The target is a PemK/MazF family toxin of a type II toxin-antitoxin system, from the DPANN group of archaea. Toxins of this family typically cut RNA.

Target sequence: MIKGEVWLVEFPFADGHEQIGTRPVIIIADTKVNICIVVPLTSNLQALRFPYTIEINPSRKNGLREISVALIFQVRAIDKKRLIKKLGKIEMNVLKEIDLMLKNLLDI

The binder is a nanobody of 118 residues, a single antibody domain that meets its target mainly through three loops, CDR1, CDR2 and CDR3. Residues are numbered sequentially along each chain, not by an antibody scheme.

Starting binder sequence: QVQLVESGGGLVRPGGSLRLSCAASGSVSSINVAGWYRQAPGKQRELVARIYGNGFIFYADSVKGRFTISRDNAKNAVYLQMNSLKPEDTAVYYCNAFFAGEDAETYWGQGTQVTVSS

The predicted pose of the binder on its target:
Amino acid sequence: MIKGEVWLVEFPFADGHEQIGTRPVIIIADTKVNICIVVPLTSNLQALRFPYTIEINPSRKNGLREISVALIFQVRAIDKKRLIKKLGKIEMNVLKEIDLMLKNLLDI
Amino acid sequence: QVQLVESGGGLVRPGGSLRLSCAASGSVSSINVAGWYRQAPGKQRELVARIYGNGFIFYADSVKGRFTISRDNAKNAVYLQMNSLKPEDTAVYYCNAFFAGEDAETYWGQGTQVTVSS
Repeated sequence: MIKGEVWLVEFPFADGHEQIGTRPVIIIADTKVNICIVVPLTSNLQALRFPYTIEINPSRKNGLREISVALIFQVRAIDKKRLIKKLGKIEMNVLKEIDLMLKNLLDI
Repeated sequence: QVQLVESGGGLVRPGGSLRLSCAASGSVSSINVAGWYRQAPGKQRELVARIYGNGFIFYADSVKGRFTISRDNAKNAVYLQMNSLKPEDTAVYYCNAFFAGEDAETYWGQGTQVTVSS
């Protein structure tokens, strides 16, 4: 897996306000162990109200079927076993937006 | 139907200023989140600034300290004050807004040209 890839992932647990089930994620980092760092996506546009979110339009390249919201503030580690299927790769300009917001969020 | 109308673009010399405006019409709800994007010839559209419902503001590194996003909720309008303009700021600037109410959706304006040239 490579940074910027969109993958379908299975989440077996809810963690606070998160949903259980299958959702797409954007790969941010491969830790070189059985863990990767991801930004989850949701189709719930109400999430745009929160800082550190951006809208992502569906495309053939990114493999999304509907307008989605990148939940950059929910960046997290997941076990690589949870990766089900590669959907595509996000557009370079969108990845740059995510990187800028991650830098700001992490104060680096 | 919601329409976003940008205005305030034009031709300006390096170091000059412009103020872009984006007004929403046809909506029964107010803007919740708004932003400005720009697209230079031959480049992909990029985020410039975004203001969220709780007042948090994000700026692209390339415009920090020079551009200021603001809004007027009573007028359902969003602004971009652009100071210390550089030739690399030349682009079509697009307003984008999210309405959280019954018609929760994002909308885009048609764009306004900003040209910074000697």

Every structure and every binding outcome here is computed, not measured.

In the starting model, CDR2 does much of the work. The binder's Phe58 lies against the target's Leu100, Met101 and Asn104, while its Tyr52 and Phe56 cover the target's Pro51 and neighboring residues. The side chains of Arg50 and Tyr52 each hydrogen-bond to the backbone of the target's Thr53. In CDR3, Phe98 rests on the target's Leu45, Gln46 and Leu48, and Thr106 touches Glu55. Framework residues complete the contact: Gln44 and Arg45 meet the target's Asn93, Leu47 meets Glu97, and Asp61 forms a salt bridge with Lys103. This design is the first template. Each design below is compared with the template of the moment, and replaces it only if it scores above it.

## Design 1: Tyr52Phe + Phe58His

This pair of CDR2 substitutions is predicted to diminish binding greatly, so the template stays. In the template, Tyr52 packs against the target's Phe50 and Pro51 and hydrogen-bonds to the backbone of Thr53; Phe58 covers Leu100, Met101 and Asn104. The model cannot place the new side chains reliably. Phenylalanine lacks the hydroxyl that tyrosine uses for its hydrogen bond, and histidine is more polar than phenylalanine, so either change could plausibly hurt. The pair does not show which matters more.

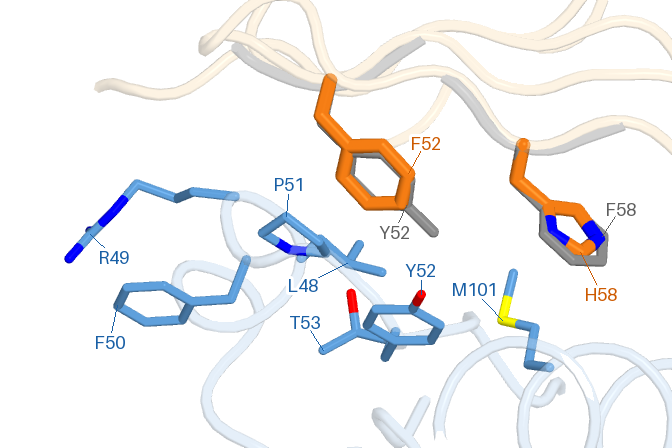
Tyr52Phe + Phe58His laid onto the earlier design's pose, with the old side chains gray, the new ones orange and the target's residues, including Pro51, Thr53 and Met101, blue. Here and below, any dashes link polar atoms that lie close in one sampled model; a bond that most other predictions lack is treated as absent in the text.

## Design 2: Phe98Trp

This single CDR3 substitution scores far below the template, which is kept. Phe98 packs against the target's Leu45, Gln46 and Leu48. Tryptophan is also aromatic, but larger, and no trustworthy placement emerges for it. A likely reason is that the site has little room for the extra bulk.

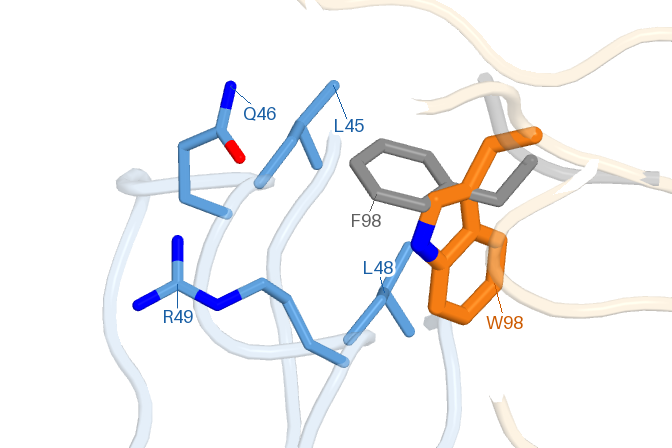
Phe98Trp laid onto the earlier design's pose, beside the target's Leu45, Gln46, Leu48 and Arg49.

## Design 3: Glu105Ala

Predicted affinity increases with this CDR3 substitution, and the design becomes the template. Neither the old glutamate nor the new alanine makes a steady contact with the target. Elsewhere, the binder's Tyr37 gains a hydrogen bond to the target's Glu97, while Tyr52 loses its bond to the backbone of Thr53. This exchange does not clearly explain the gain. One possibility is that losing a negative charge helps, since the adjacent Thr106 touches the target's acidic Glu55.

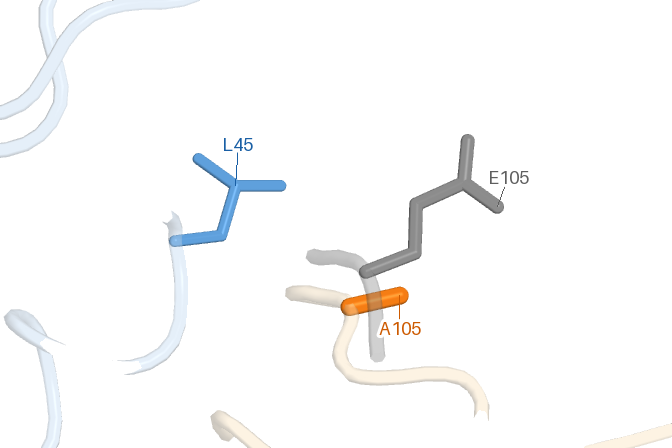
Glu105Ala, shown with the target's Leu45.

## Design 4: Phe58Glu

The calculation strongly disfavors this substitution, and the template is unchanged. Phe58 in CDR2 lies against the target's Leu100, Met101 and Asn104. Glutamate puts a negative charge where a hydrophobic ring was, and its position cannot be modelled with confidence. Leucine and methionine offer a charged group little compensation, which probably accounts for much of the loss. Here the substitution stands alone, so the predicted penalty belongs to position 58.

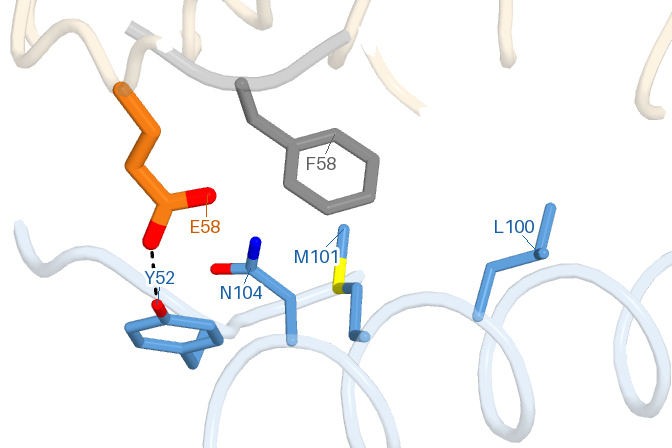
Phe58Glu, shown with the target's Tyr52, Leu100, Met101 and Asn104.

## Design 5: Val33Arg + Ala100Gly

Together these substitutions are predicted to diminish binding by a wide margin; the template remains. In CDR1, Val33 packs on the target's Arg49, whereas Arg33 forms a salt bridge with Glu55. In CDR3, residue 100 keeps its backbone hydrogen bond to Gln46 through the change to glycine. The binder's Asn32, Arg50 and Tyr52 even gain contacts, so the contacts alone would not suggest so poor a result. A new salt bridge may not repay the cost of burying a charge, though the pairing leaves the blame unsettled.

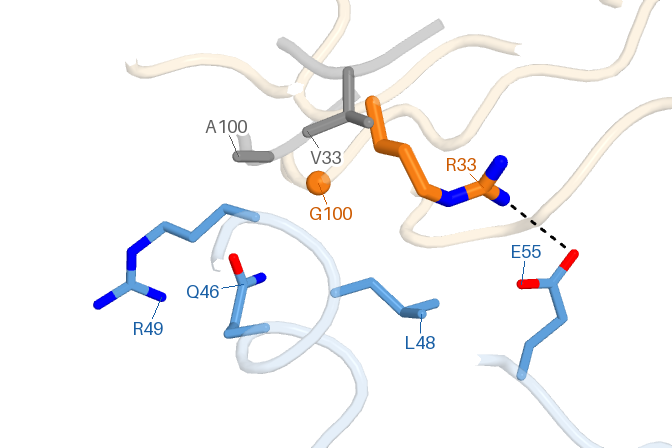
Val33Arg + Ala100Gly, shown with the target's Gln46, Leu48, Arg49 and Glu55.

## Design 6: Arg50Tyr + Phe58Tyr

This CDR2 pair scores far below the template, which is not replaced. The template's Arg50 hydrogen-bonds to the backbone of the target's Thr53, and Phe58 packs against Leu100, Met101 and Asn104. Neither tyrosine can be positioned dependably. At position 58, tyrosine keeps the aromatic ring but adds a polar hydroxyl, which may suit this largely hydrophobic patch less well. The loss of Arg50 could matter just as much.

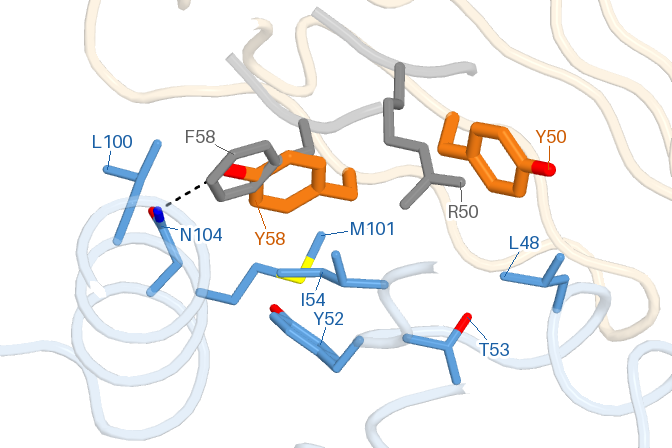
Arg50Tyr + Phe58Tyr, shown with target residues including Thr53, Leu100, Met101 and Asn104.

## Design 7: Val33Gln + Phe56Val

This combination is predicted to boost binding, and it becomes the new template. Val33 had packed on the target's Arg49; the side chain of Gln33 hydrogen-bonds to the backbone of Leu48 and to Thr53. In CDR2, Val56 keeps contact with Pro51 but gives up Phe56's contact with the target's Tyr52. The binder's Tyr52 regains its hydrogen bond to the backbone of Thr53 and reaches Met101, while the side chains of Gln44 and Arg50 lose their bonds to the target's backbone. Glutamine's ability to hydrogen-bond without carrying a charge is a plausible advantage, but the gain belongs to the pair.

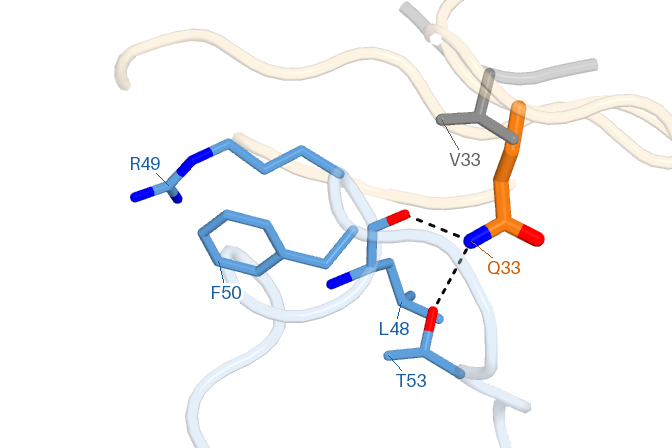
Val33Gln, shown with the target's Leu48, Arg49, Phe50 and Thr53.

## Design 8: Phe98Trp

Tried again on the new template, this substitution is disfavored by the calculation, though less severely than before. The template stands. Phe98 now packs on the target's Leu45, Leu48 and Arg49; Trp98 touches Gln46, Leu48 and Arg49. Nearby, Gly101 loses its backbone hydrogen bond to Gln46, and Thr106 loses contact with Glu55. The larger ring finds partners, but probably at the expense of how the rest of CDR3 sits.

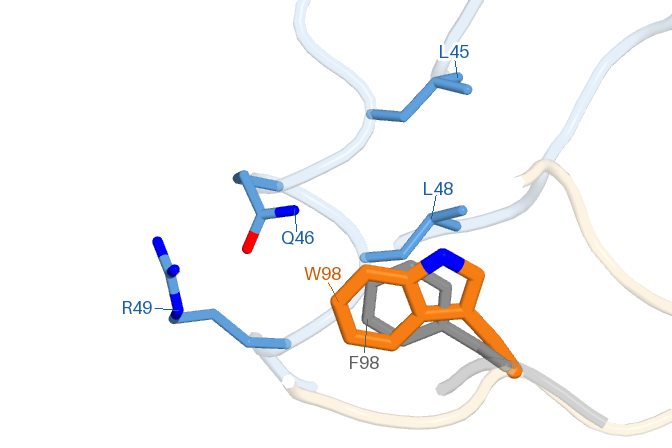
Phe98Trp, shown with the target's Leu45, Gln46, Leu48 and Arg49.

## Design 9: Gln33Arg

Predicted affinity decreases sharply, and the template is retained. Both of Gln33's hydrogen bonds, to the backbone of Leu48 and to Thr53, disappear. Arg33 only grazes the target's Leu48 and Glu55. Gln44 also loses Asn93, and Phe98 loses Leu45. Arginine is longer and charged, so it probably cannot stand in for a compact, neutral glutamine. With no second substitution involved, the predicted loss can be assigned to position 33.

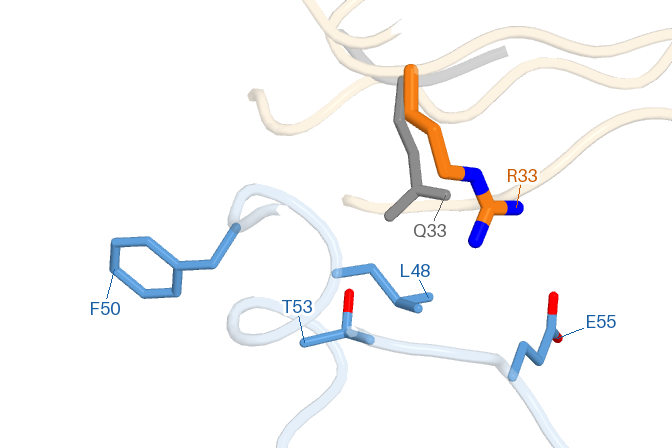
Gln33Arg, shown with the target's Leu48, Phe50, Thr53 and Glu55.

## Design 10: Phe58Met + Ala104Gly

This design scores above the template and takes its place. Met58 keeps all four of Phe58's contacts, with the target's Tyr52, Leu100, Met101 and Asn104. In CDR3, the change from Ala104 to glycine gives up contact with Gln46, leaving only a slight touch on Leu45. Around them, the binder's Tyr52 and Val56 shift onto the target's Tyr52, and Phe98 picks up Gln46. Methionine is hydrophobic and flexible, which may help it fit this patch, but the two substitutions share the credit.

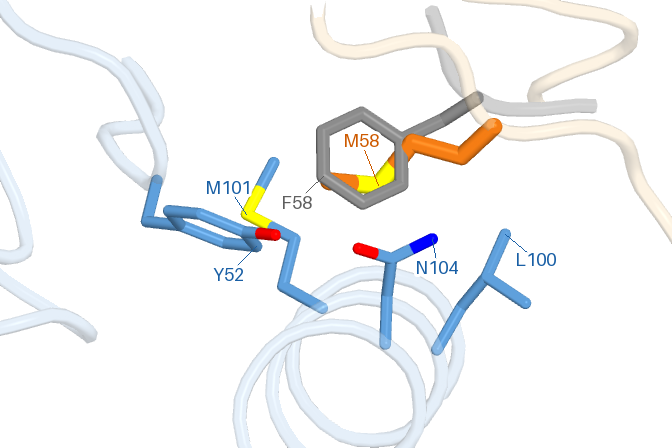
Phe58Met, shown with the target's Tyr52, Leu100, Met101 and Asn104.

## Design 11: Gln33Glu + Phe98Gln

The pair is predicted to diminish binding severely, leaving the template in place. Gln33 had hydrogen-bonded to the backbone of Leu48 and to Thr53, and Phe98 had packed on Gln46, Leu48 and Arg49. The model gives no dependable position for either replacement. Glutamate brings a charge to position 33, and glutamine removes a hydrophobic ring from position 98; both are plausible costs, and they cannot be separated here.

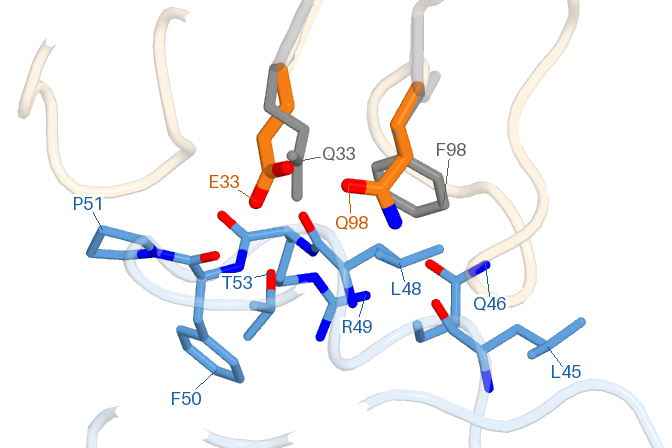
Gln33Glu + Phe98Gln laid onto the earlier design's pose, with target residues including Gln46, Leu48, Arg49 and Thr53.

## Design 12: Asn32Ile

This CDR1 substitution scores below the template, so nothing is carried forward. Asn32 and Ile32 both pack on the target's Arg49. The differences lie elsewhere: the binder's Tyr52 loses the target's Tyr52, Phe98 loses Gln46, and Ala105 loses Glu55. A polar asparagine may simply be a better neighbor for a charged arginine than a greasy isoleucine.

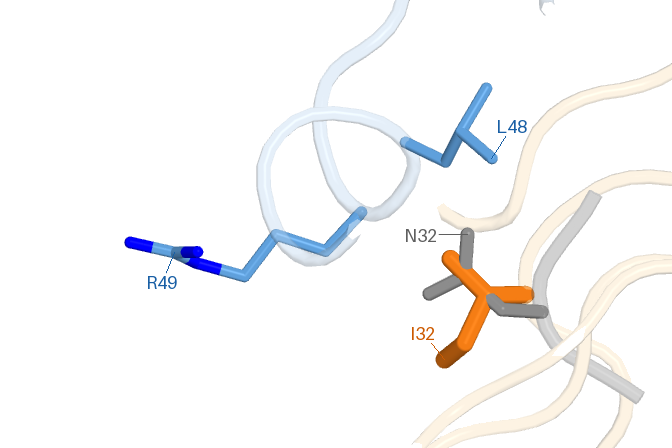
Asn32Ile, shown with the target's Leu48 and Arg49.

## Design 13: Tyr52Leu + Met58Ser

The calculation strongly disfavors this CDR2 pair, and the template holds. Tyr52 packs on the target's Pro51 and Tyr52 and hydrogen-bonds to the backbone of Thr53; Met58 covers Tyr52, Leu100, Met101 and Asn104. Where the new side chains would settle is unclear. Leucine cannot make tyrosine's hydrogen bond, and serine is small and polar where methionine was long and hydrophobic. The result is a joint one.

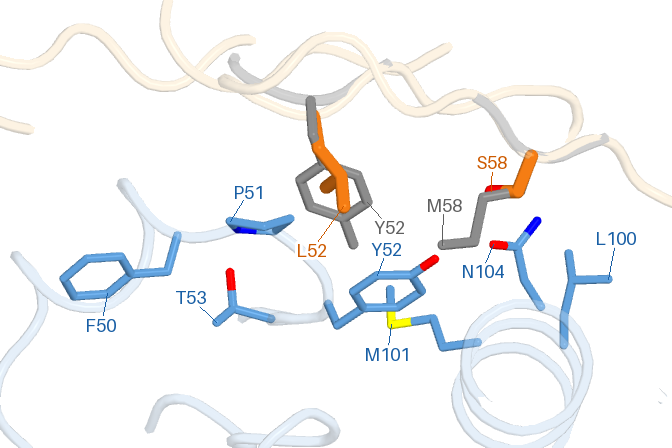
Tyr52Leu + Met58Ser laid onto the earlier design's pose, with target residues including Pro51, Thr53, Leu100 and Met101.

## Design 14: Val56Ser + Ala105Val

Predicted affinity drops steeply for this pair, and the template is kept. Val56 had packed on the target's Tyr52, but Ser56 makes only a faint contact with Pro51. Ala105 had touched Glu55 and Ile67, and Val105 holds no steady contact. The binder's Tyr52 and Thr106 also lose hydrogen bonds, and Met58 loses the target's Tyr52. Valine's extra bulk may disturb CDR3, while serine offers less hydrophobic surface; the shares are unknown.

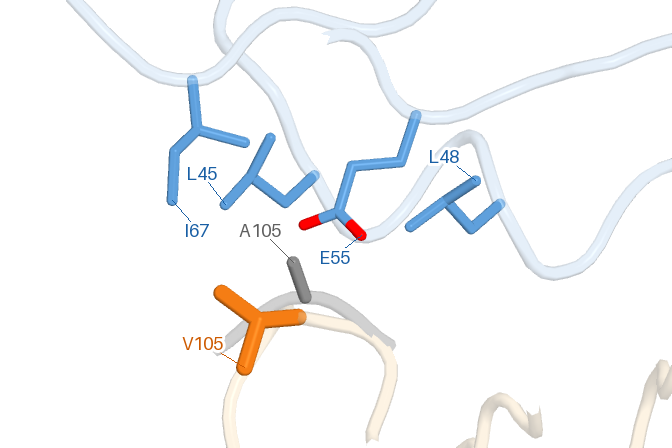
Ala105Val, shown with the target's Leu45, Leu48, Glu55 and Ile67.

## Design 15: Ile57Asn + Met58Thr

This pair is predicted to diminish binding, and the template does not change. Asn57 gains a backbone hydrogen bond to the target's Asn104, but Thr58 keeps only Asn104 of Met58's four partners. Gln44 loses Asn93, and Ala105 loses Glu55. Threonine is shorter and more polar than methionine, so the lost hydrophobic contact probably outweighs the added bond.

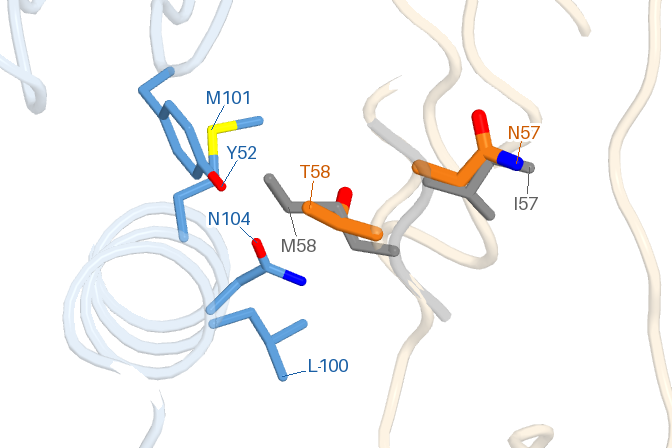
Ile57Asn + Met58Thr, shown with the target's Tyr52, Leu100, Met101 and Asn104.

## Design 16: Gln33Arg + Ala105Gly

This combination scores far below the template, which again stays. Gln33's two hydrogen bonds and Ala105's contacts with Glu55 and Ile67 are the features at stake, and neither new residue has a reliable modelled position. Gln33Arg alone already carried a large predicted penalty in design 9, so it may account for much of this one. What Ala105Gly adds cannot be told.

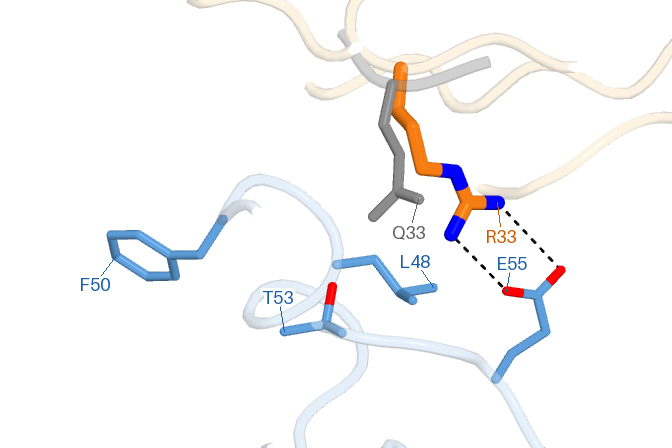
Gln33Arg, shown with the target's Leu48, Phe50, Thr53 and Glu55.

## The overall best

The best design is design 10, which carries Val33Gln, Phe56Val, Phe58Met, Ala104Gly and Glu105Ala. It is predicted to bind far better than the starting nanobody.

Final binder sequence: QVQLVESGGGLVRPGGSLRLSCAASGSVSSINQAGWYRQAPGKQRELVARIYGNGVIMYADSVKGRFTISRDNAKNAVYLQMNSLKPEDTAVYYCNAFFAGEDGATYWGQGTQVTVSS

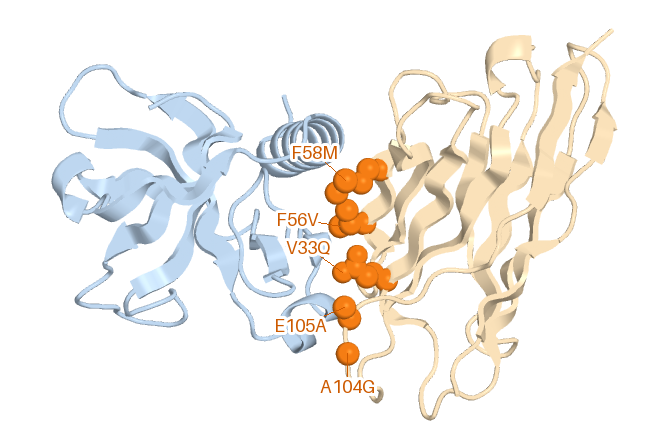
The whole final complex, with the target pale blue, the binder pale orange and the side chains that differ from the start shown as orange spheres.

## What this target wants from a binder

The predictions favor a hydrophobic side chain at position 58, against the target's Leu100 and Met101. Phenylalanine and methionine serve there. Glutamate fails alone, and histidine, tyrosine, serine and threonine all appear in losing pairs.

Position 33 favors a neutral, polar glutamine that can hydrogen-bond to the backbone of Leu48 and to Thr53. Arginine is costly there even alone, and glutamate fares badly in a pair.

Position 98 favors phenylalanine over the target's Leu48 and its neighbors. Tryptophan loses on two templates, and glutamine loses in company. Tyr52 is best left alone, since both designs that change it do much worse, though always with a change at position 58. Asn32, beside the target's Arg49, is also preferred to isoleucine.

At position 105, near the target's Glu55, small, uncharged alanine improves on glutamate; valine and glycine appear only in losing pairs, so their own effects remain open. Valine at position 56 is acceptable, and serine there is doubtful.

Above all, the predictions advise against putting charge at positions 33 and 58, or extra bulk at 98. They also caution that a new salt bridge or hydrogen bond does not guarantee a better design.